Minibinder design against Mesomycoplasma uracil-DNA glycosylase

The target was uracil-DNA glycosylase from Mesomycoplasma, a repair enzyme that removes uracil from DNA. The sequence used may cover just one domain.

Target sequence: MEYKNYQIYPEKQDLFRAIELTSLENLKIVIVGQDPYHQKGQADGLAFSSRAKILPPSLKNIFSEIKKSYPNFSKTDGNLQNWAKQGVLLLNTVLSVRESSPNSHEKIGWQTFSLNLINFILSNKKDIVFLILGQKAKTCLKNVDFSAQKVFFIHILRP

Starting binder, 89 residues: MSKKEKELEKLREEYIEELEEIFAEFIKERGEKYKNDPEGFKKMIKKVKILYDIMMDAIEELYENDELSEEEREKRKKRMKKFFKKLKK

Predicted starting complex, target first:
């Protein structure tokens, strides 16, 4: 229905790419975002990661915050797949979006899916660091029991 | 069934079909990548099966008023088996 009538990001083949790249065995950190970038060429299936040459504002803000603590941080491209391969699950609470329509898939079931996925992770792992970026992600996860984990709610807002 | 219940069931079915197309596209795209790594492909399929179950649980929570009966649970298991059997071809 949606794929027949609208341009949807990320591409279908990338929709679960974060889960493919980050094994449960190697999982160390979960970074939780809200929904994918909604412009052509941006979303790549990993939260905050982008194939675009011009960094989206939220990713620029993340890099800027990292550089404050690690002045030698020099990454200039937006592709975060190496983070995912090293144990960083880059997960949005809403996994798809219509082109140019931010939050357009917020209410079609993705938040329930992501909540169930996070609870599955919590049932199988402990001592995971969760970085929850933004108010919508925080609200989605407000009732999750993170007692066996380390959780940080971070003010890196999407513009 | 009421008219609203029949329409809700139709929407649920269309949603499941669209999600199954997404899973099929995801797996199809990786066929070439894993052609020389059959164990990696099996691990990927195992992950997709877990995601399928998580997705079906989410759809159940959104579209069902009650917990699934044993008959409904068996239908779900059969649907999942049929879907993944098709993809091996």
């Amino acid at each position: 229905m949606e794929y027949k009538n609208y341009q949807i990001y990320p591409e279908k083949q990338d929709l679960f790419r974060a889960i493919e790249l980050t094994s449960l065995e190697n999982l160390k950190i979960v970074i939780v975002g809200q929904d994918p970038y909604h412009q052509k060429g941006q979303a790549d299936g990993l939260a905050f990661s982008s194939r675009a040459k011009i960094l989206p504002p939220s990713l620029k803000n993340i890099f800027s915050e990292i550089k404050k603590s690690y002045p030698n941080f020099s990454k200039t491209d937006g592709n975060l797949q190496n983070w995912a391969k090293q144990g960083v699950l880059l997960l949005n609470t809403v996994l798809s979006v219509r082109e140019s329509s931010p939050n357009s898939h917020e209410k079609i079931g993705w938040q329930t899916f992501s909540l169930n996925l996070i609870n599955f992770i919590l049932s199988n792992k402990k001592d995971i660091v969760f970085l929850i970026l933004g108010q919508k992600a925080k609200t989605c996860l407000k009732n999750v029991d993170f007692s066996a984990q380390k959780v940080f709610f971070i003010h890196i807002l999407r513009p | 069934m009421s008219k609203k219940e029949k329409e809700l069931e139709k929407l649920r079915e269309e949603y499941i079909e669209e999600l199954e197309e997404i899973f099929a596209e995801f797996i199809k795209e990786r066929g070439e990548k894993y052609k020389n790594d059959p164990e990696g492909f099996k691990k990927m399929i195992k992950k997709v099966k877990i995601l399928y179950d998580i997705m079906m649980d989410a759809i159940e929570e959104l579209y069902e008023n009650d917990e699934l009966s044993e008959e409904e649970r068996e239908k779900r298991k059969k649907r999942m088996k049929k879907f993944f059997k098709k993809l091996k071809k």

The site combined a helical surface of the target, including F16, I19, E20, F113, N116 and F120, with loops around M1 to K4 and H105 to I108. The binder met it with helices 1 and 2. All structures and outcomes were computed, not measured, with each change's effect inferred from a predicted interface. Each variant was built on and compared with the current lead, initially the starting binder.

1. The variant with E25→Q, L51→A and D57→I probably bound the target less well, and was dropped. Binder L51 had rested against target F16, I19 and F113, binder E25 against target K12, and binder D57 had grazed target N116. No reliable complex was predicted, perhaps because alanine was too small to cover that hydrophobic patch.

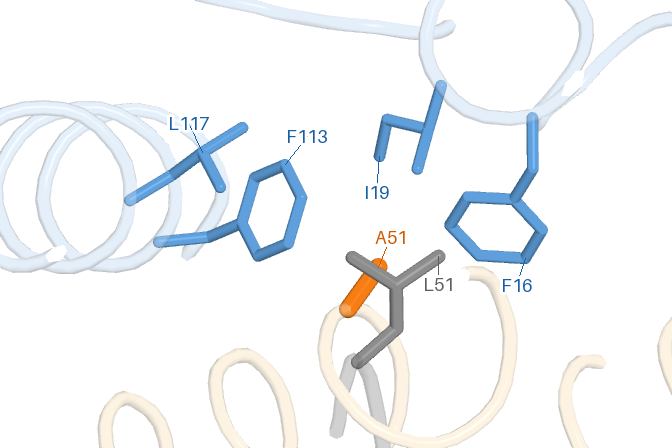
Binder L51→A beside target F16, I19, F113 and L117, with the old side chain gray, the new one orange and target residues blue. Each close-up shows one of several predicted models, with close polar atoms joined by dashes; the text goes by what most predictions agree on, which may be fewer bonds.

2. Judged against the current lead, Y15→F with L51→I left predicted binding about the same, and was not kept. Binder I51 touched the same target residues as leucine. Binder F15 lay against target I108, giving up tyrosine's hydrogen bond to its backbone, and binder K33 lost its salt bridge to target E20.

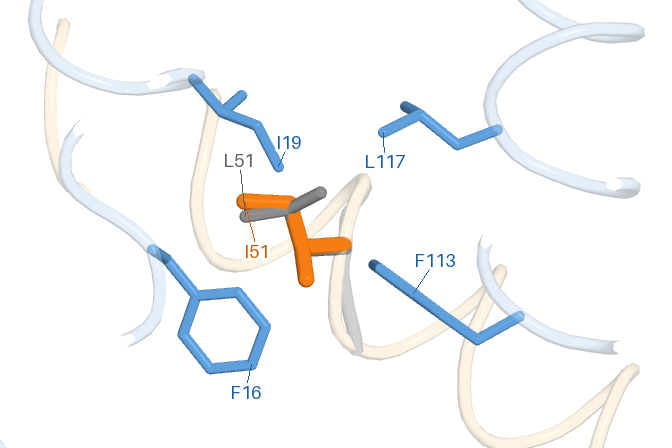
Binder L51→I beside target F16, I19, F113 and L117.

3. Together, E14→L, F26→S and K47→A compromised predicted affinity, and the lead stood. Binder F26 had covered target F16 and E20, binder K47 had hydrogen-bonded to the backbone of target I19 and E20, and binder E14 had only brushed target M1. The variant had no dependable placement, plausibly because serine and alanine could not replace the ring and the long donor.

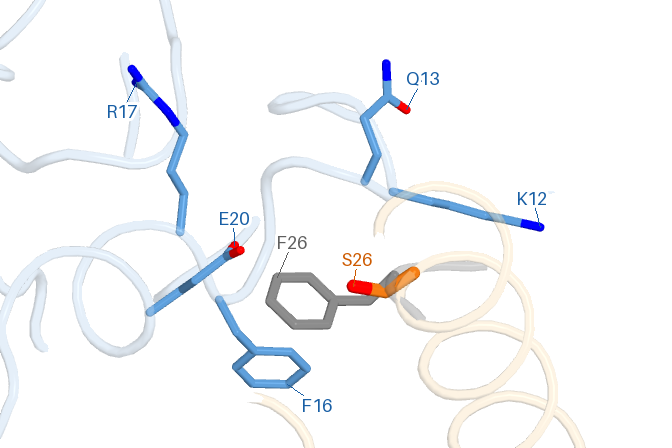
Binder F26→S beside target K12, Q13, F16, R17 and E20.

4. The pair L51→I and A58→S was a predicted improvement and became the current lead. Binder I51 kept leucine's partners. Binder S58 still sat against target T112 and F113, but added a hydrogen bond to target N116, as did binder E61. Since L51→I had appeared in a neutral variant, serine's hydroxyl was the likelier cause, though it was never tested alone.

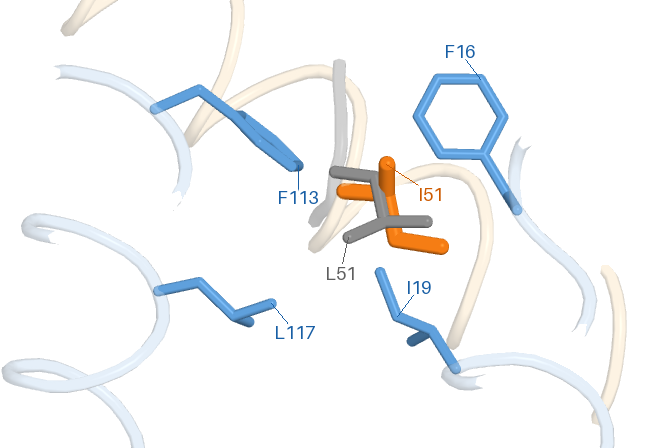
Binder L51→I beside target F16, I19, F113 and L117.

5. Here L8→Y, E18→R and L62→I lowered predicted binding and were discarded. Binder E18 had hydrogen-bonded to the backbone of target M1, E2 and Y3, whereas arginine only touched M1. Unlike a carboxylate, arginine cannot accept bonds from backbone NH groups, which may have mattered. Binder Y8 also lost leucine's contact with target K107 and I108, although binder I62 additionally reached target T112.

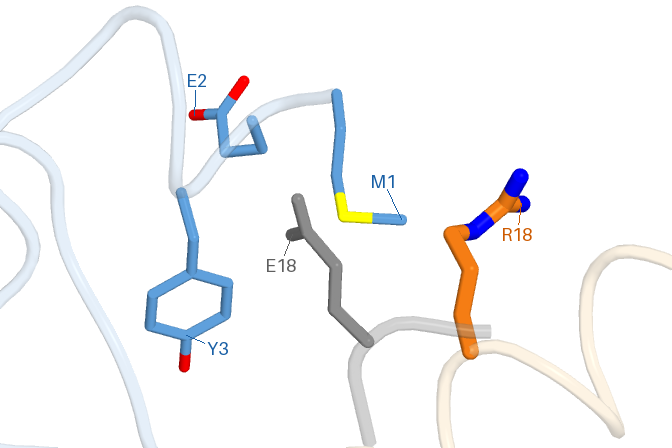
Binder E18→R beside target M1, E2 and Y3.

6. With R12→Q, L19→Y and I22→Q in the binder, predicted affinity fell sharply, and the lead stayed. Binder R12 had bonded to the backbone of target K107, binder I22 had nestled against target Y3, K12 and L15, and binder L19 had no stable partner. No credible complex emerged. Polar glutamine may have suited the largely hydrophobic surroundings of position 22 poorly.

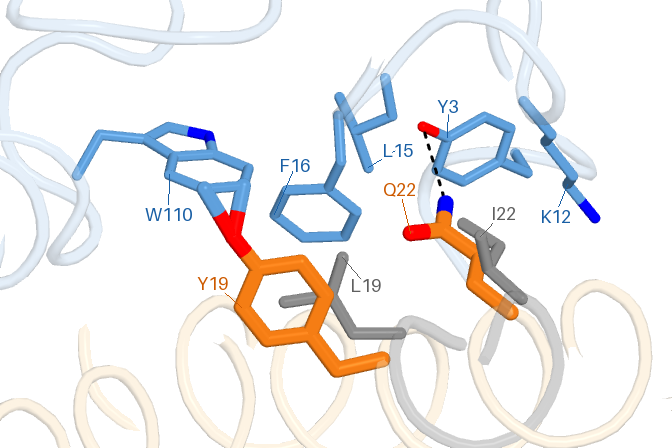
Binder I22→Q and L19→Y beside target Y3, K12, L15, F16 and W110.

7. The variant with I22→V, G31→A and I54→V probably bound far better, and became the current lead. Binder V22 kept target Y3 and K12 but lost L15, while binder V54 kept target F113, N116 and L117 but lost F120. Binder K47 settled against target E20 and S23. These contacts did not explain so large a gain. Smaller side chains may have eased the fit, or binder A31, which made no steady target contact, may have stabilized helix 1.

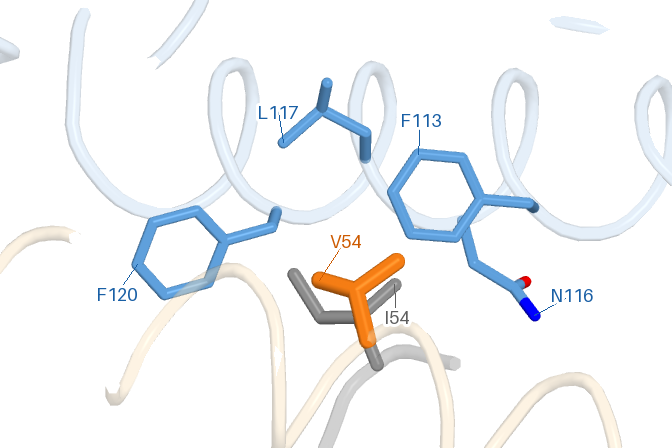
Binder I54→V beside target F113, N116, L117 and F120.

8. Relative to the current lead, K47→N with E61→K greatly diminished predicted binding and was rejected. Binder N47 bonded to the backbone of target I19 and E20, but lacked lysine's packing against E20 and S23. Binder K61 still bonded to target N116 but left T112. Keeping hydrogen bonds apparently did not make up for lost packing or altered charge.

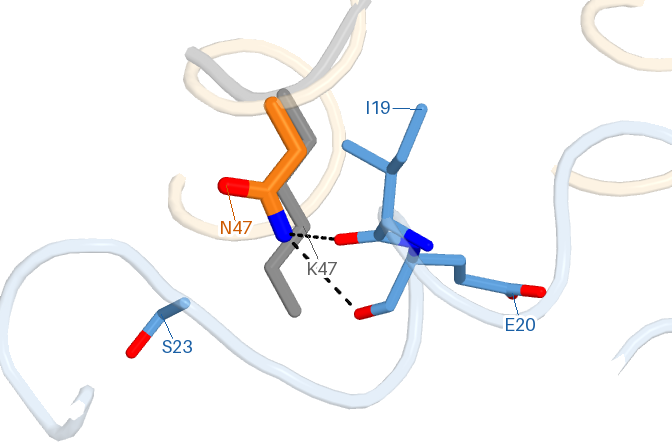
Binder K47→N beside target I19, E20 and S23.

9. The changes Y15→V and E61→H severely compromised predicted affinity and were set aside. Binder Y15 had lain among target E2, Y3, H105, I108 and W110 and hydrogen-bonded to S96, while binder E61 had engaged target T112 and N116. The variant could not be placed reliably. Valine was probably too small for the ring's pocket, though histidine may also have hurt.

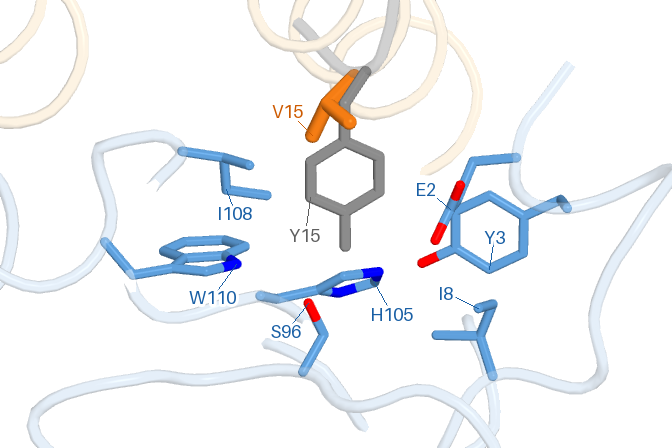
Binder Y15→V beside target E2, Y3, I8, S96, H105, I108 and W110.

10. The pair A31→G and S58→E was a large predicted setback, leaving the lead unchanged. No trustworthy complex was modelled. Binder S58 had fitted against target T112, F113 and N116, where a long, charged glutamate may have lacked room. Glycine at binder position 31, away from the interface, could also have loosened the helix.

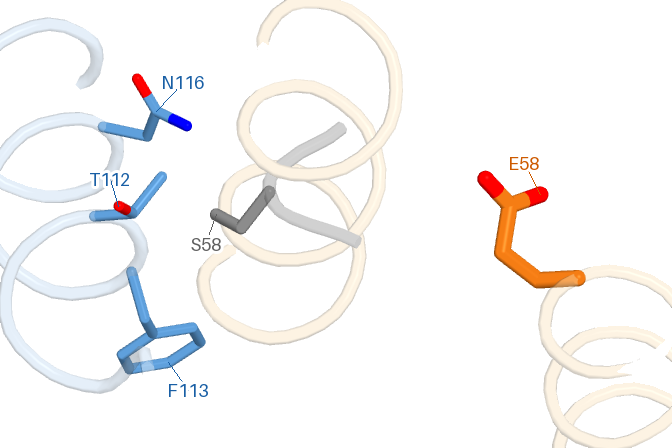
Binder S58→E, with the variant laid onto the earlier design's pose, beside target T112, F113 and N116.

11. Here L19→I and I51→F lowered predicted binding and were not kept. Binder I19 touched target W110, as leucine had. Binder F51 kept target I19 but lost F16, and binder M55 lost F16 too, although binder F26 gained it. The ring may have been too bulky to seat helix 2 well.

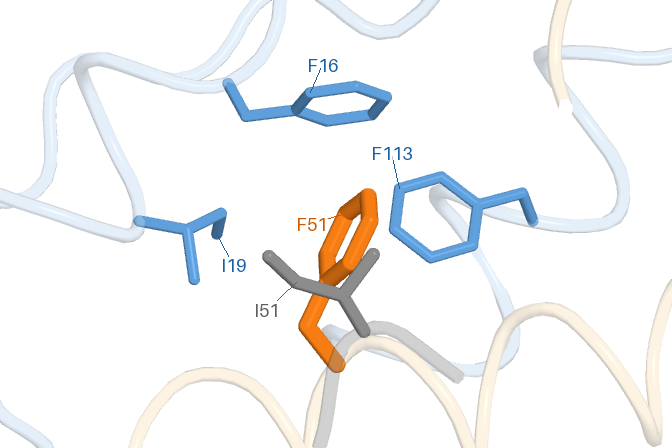
Binder I51→F beside target F16, I19 and F113.

12. When L11→K and Y15→F went into the binder, predicted affinity rose, giving a new lead. Binder F15 kept tyrosine's packing without the bond to target S96, suggesting the hydroxyl was dispensable. Binder K11 only skimmed target I108, where leucine had touched both E2 and I108. Binder E18 gained a bond to the backbone of target K4, and binder L19 reached target Y3. Neither change could be credited alone.

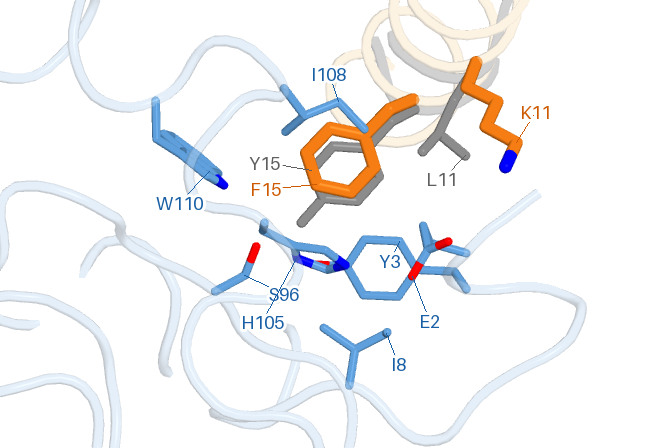
Binder Y15→F and L11→K beside target E2, Y3, I8, S96, H105, I108 and W110.

13. The variant with I50→V and I51→V probably bound far worse, and was dropped. Local contacts did not show why: binder V50 still touched target F120, and binder V51 kept target F16 and I19 and added F113. However, binder R12 and E18 lost backbone bonds to target K107 and K4 respectively, so the shorter side chains may have shifted the binder.

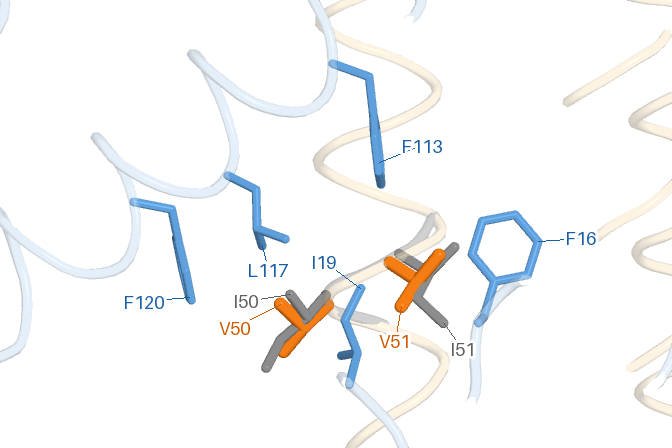
Binder I51→V and I50→V beside target F16, I19, F113, L117 and F120.

14. Against the current lead, F15→V with K47→Y greatly diminished predicted binding and was discarded. The changes removed the binder's ring from between target Y3, H105, I108 and W110, and its lysine from target E20 and S23. As in variant 9, valine at position 15 accompanied an unreliable complex, consistent with a need for an aromatic there.

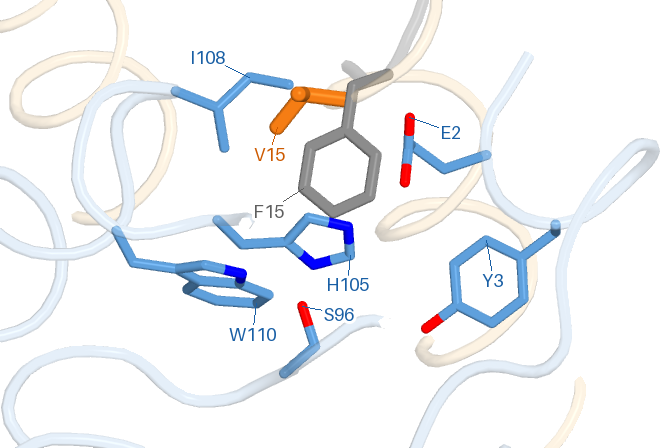
Binder F15→V, with the variant laid onto the earlier design's pose, beside target E2, Y3, S96, H105, I108 and W110.

15. Together, R12→K and S58→K badly compromised predicted affinity, and the lead stood. Binder R12 had bonded to the backbone of target K107 and I108, which lysine's single amino group might bridge less well. No convincing placement was found. Like glutamate earlier, lysine at binder position 58 was plausibly too long for serine's niche by target T112, F113 and N116.

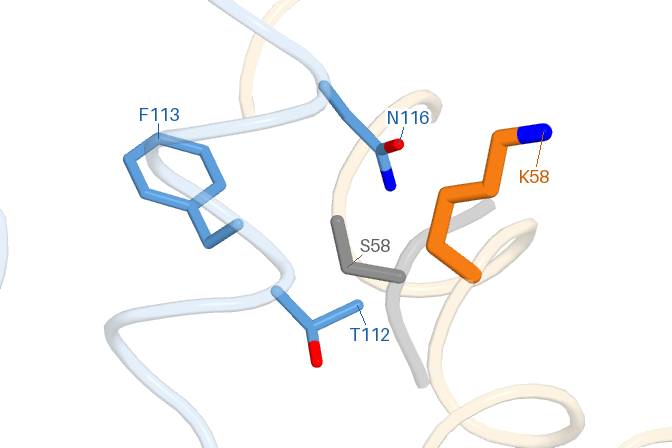
Binder S58→K beside target T112, F113 and N116.

16. The pair E18→V and L62→Y was a large predicted setback and was rejected. Binder V18 touched target M1 and Y3 but could not make glutamate's backbone hydrogen bonds. Binder Y62 left target T112 for K107 and I108, while binder R12 lost its hold on those same residues, suggesting that tyrosine had displaced it.

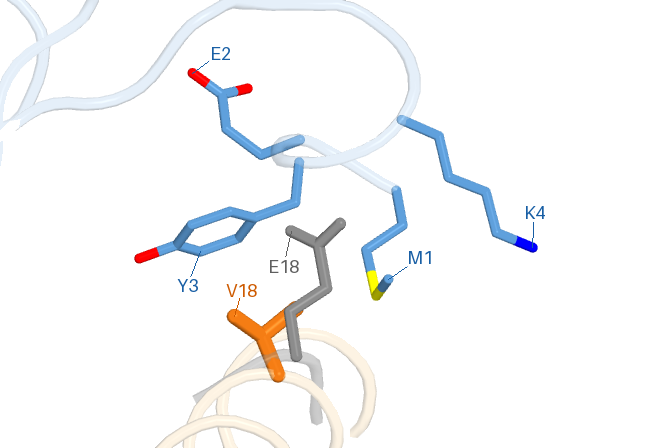
Binder E18→V beside target M1, E2, Y3 and K4.

17. Here M80→L and F83→I raised predicted binding and were kept. Both binder positions lay in helix 3, without steady target contact before or after. Binder V22 gained target L15 and binder I51 gained target F113, while some contacts with the target loops lapsed. Any benefit was presumably indirect, perhaps through repacking of the binder's helices.

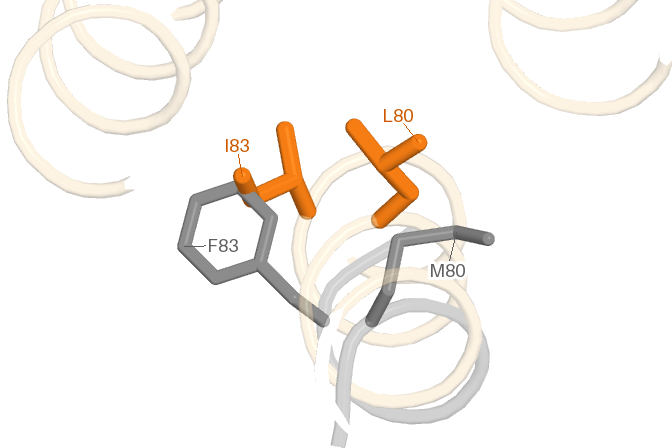
Binder M80→L and F83→I, with the old binder laid onto the new pose and no target residue close enough to draw.

Variant 17 was the best design overall, with a confidently modelled interface and far better predicted binding than the start. It carried L11→K, Y15→F, I22→V, G31→A, L51→I, I54→V, A58→S, M80→L and F83→I.

Final binder: MSKKEKELEKKREEFIEELEEVFAEFIKERAEKYKNDPEGFKKMIKKVKIIYDVMMDSIEELYENDELSEEEREKRKKRLKKIFKKLKK

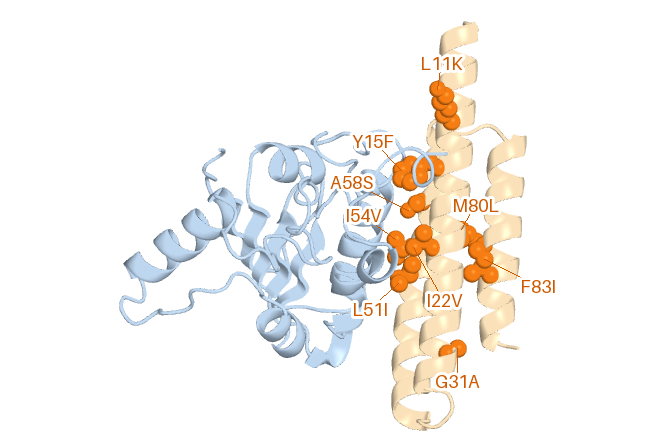
The final complex, with the target pale blue, the binder pale orange and side chains that differ from the start as orange spheres.

Because changes always came in groups, the preferences at single positions remained inferences. On binder helix 1, the predictions favored an aromatic at 15 between target Y3, H105 and I108, glutamate at 18 for the target's N-terminal backbone, and arginine at 12 beside target I108. They also favored a compact hydrophobic residue at 22 and phenylalanine at 26 over target F16. On helix 2, they favored lysine at 47 by target E20 and aliphatic side chains over target F16, I19, F113 and F120: isoleucine at 50, isoleucine or leucine at 51, and valine at 54. Serine at 58 and glutamate at 61 suited target N116. The predictions argued against shrinking binder position 15 or 26, removing the carboxylate at 18, making 51 smaller or aromatic, and putting a long, charged side chain at 58.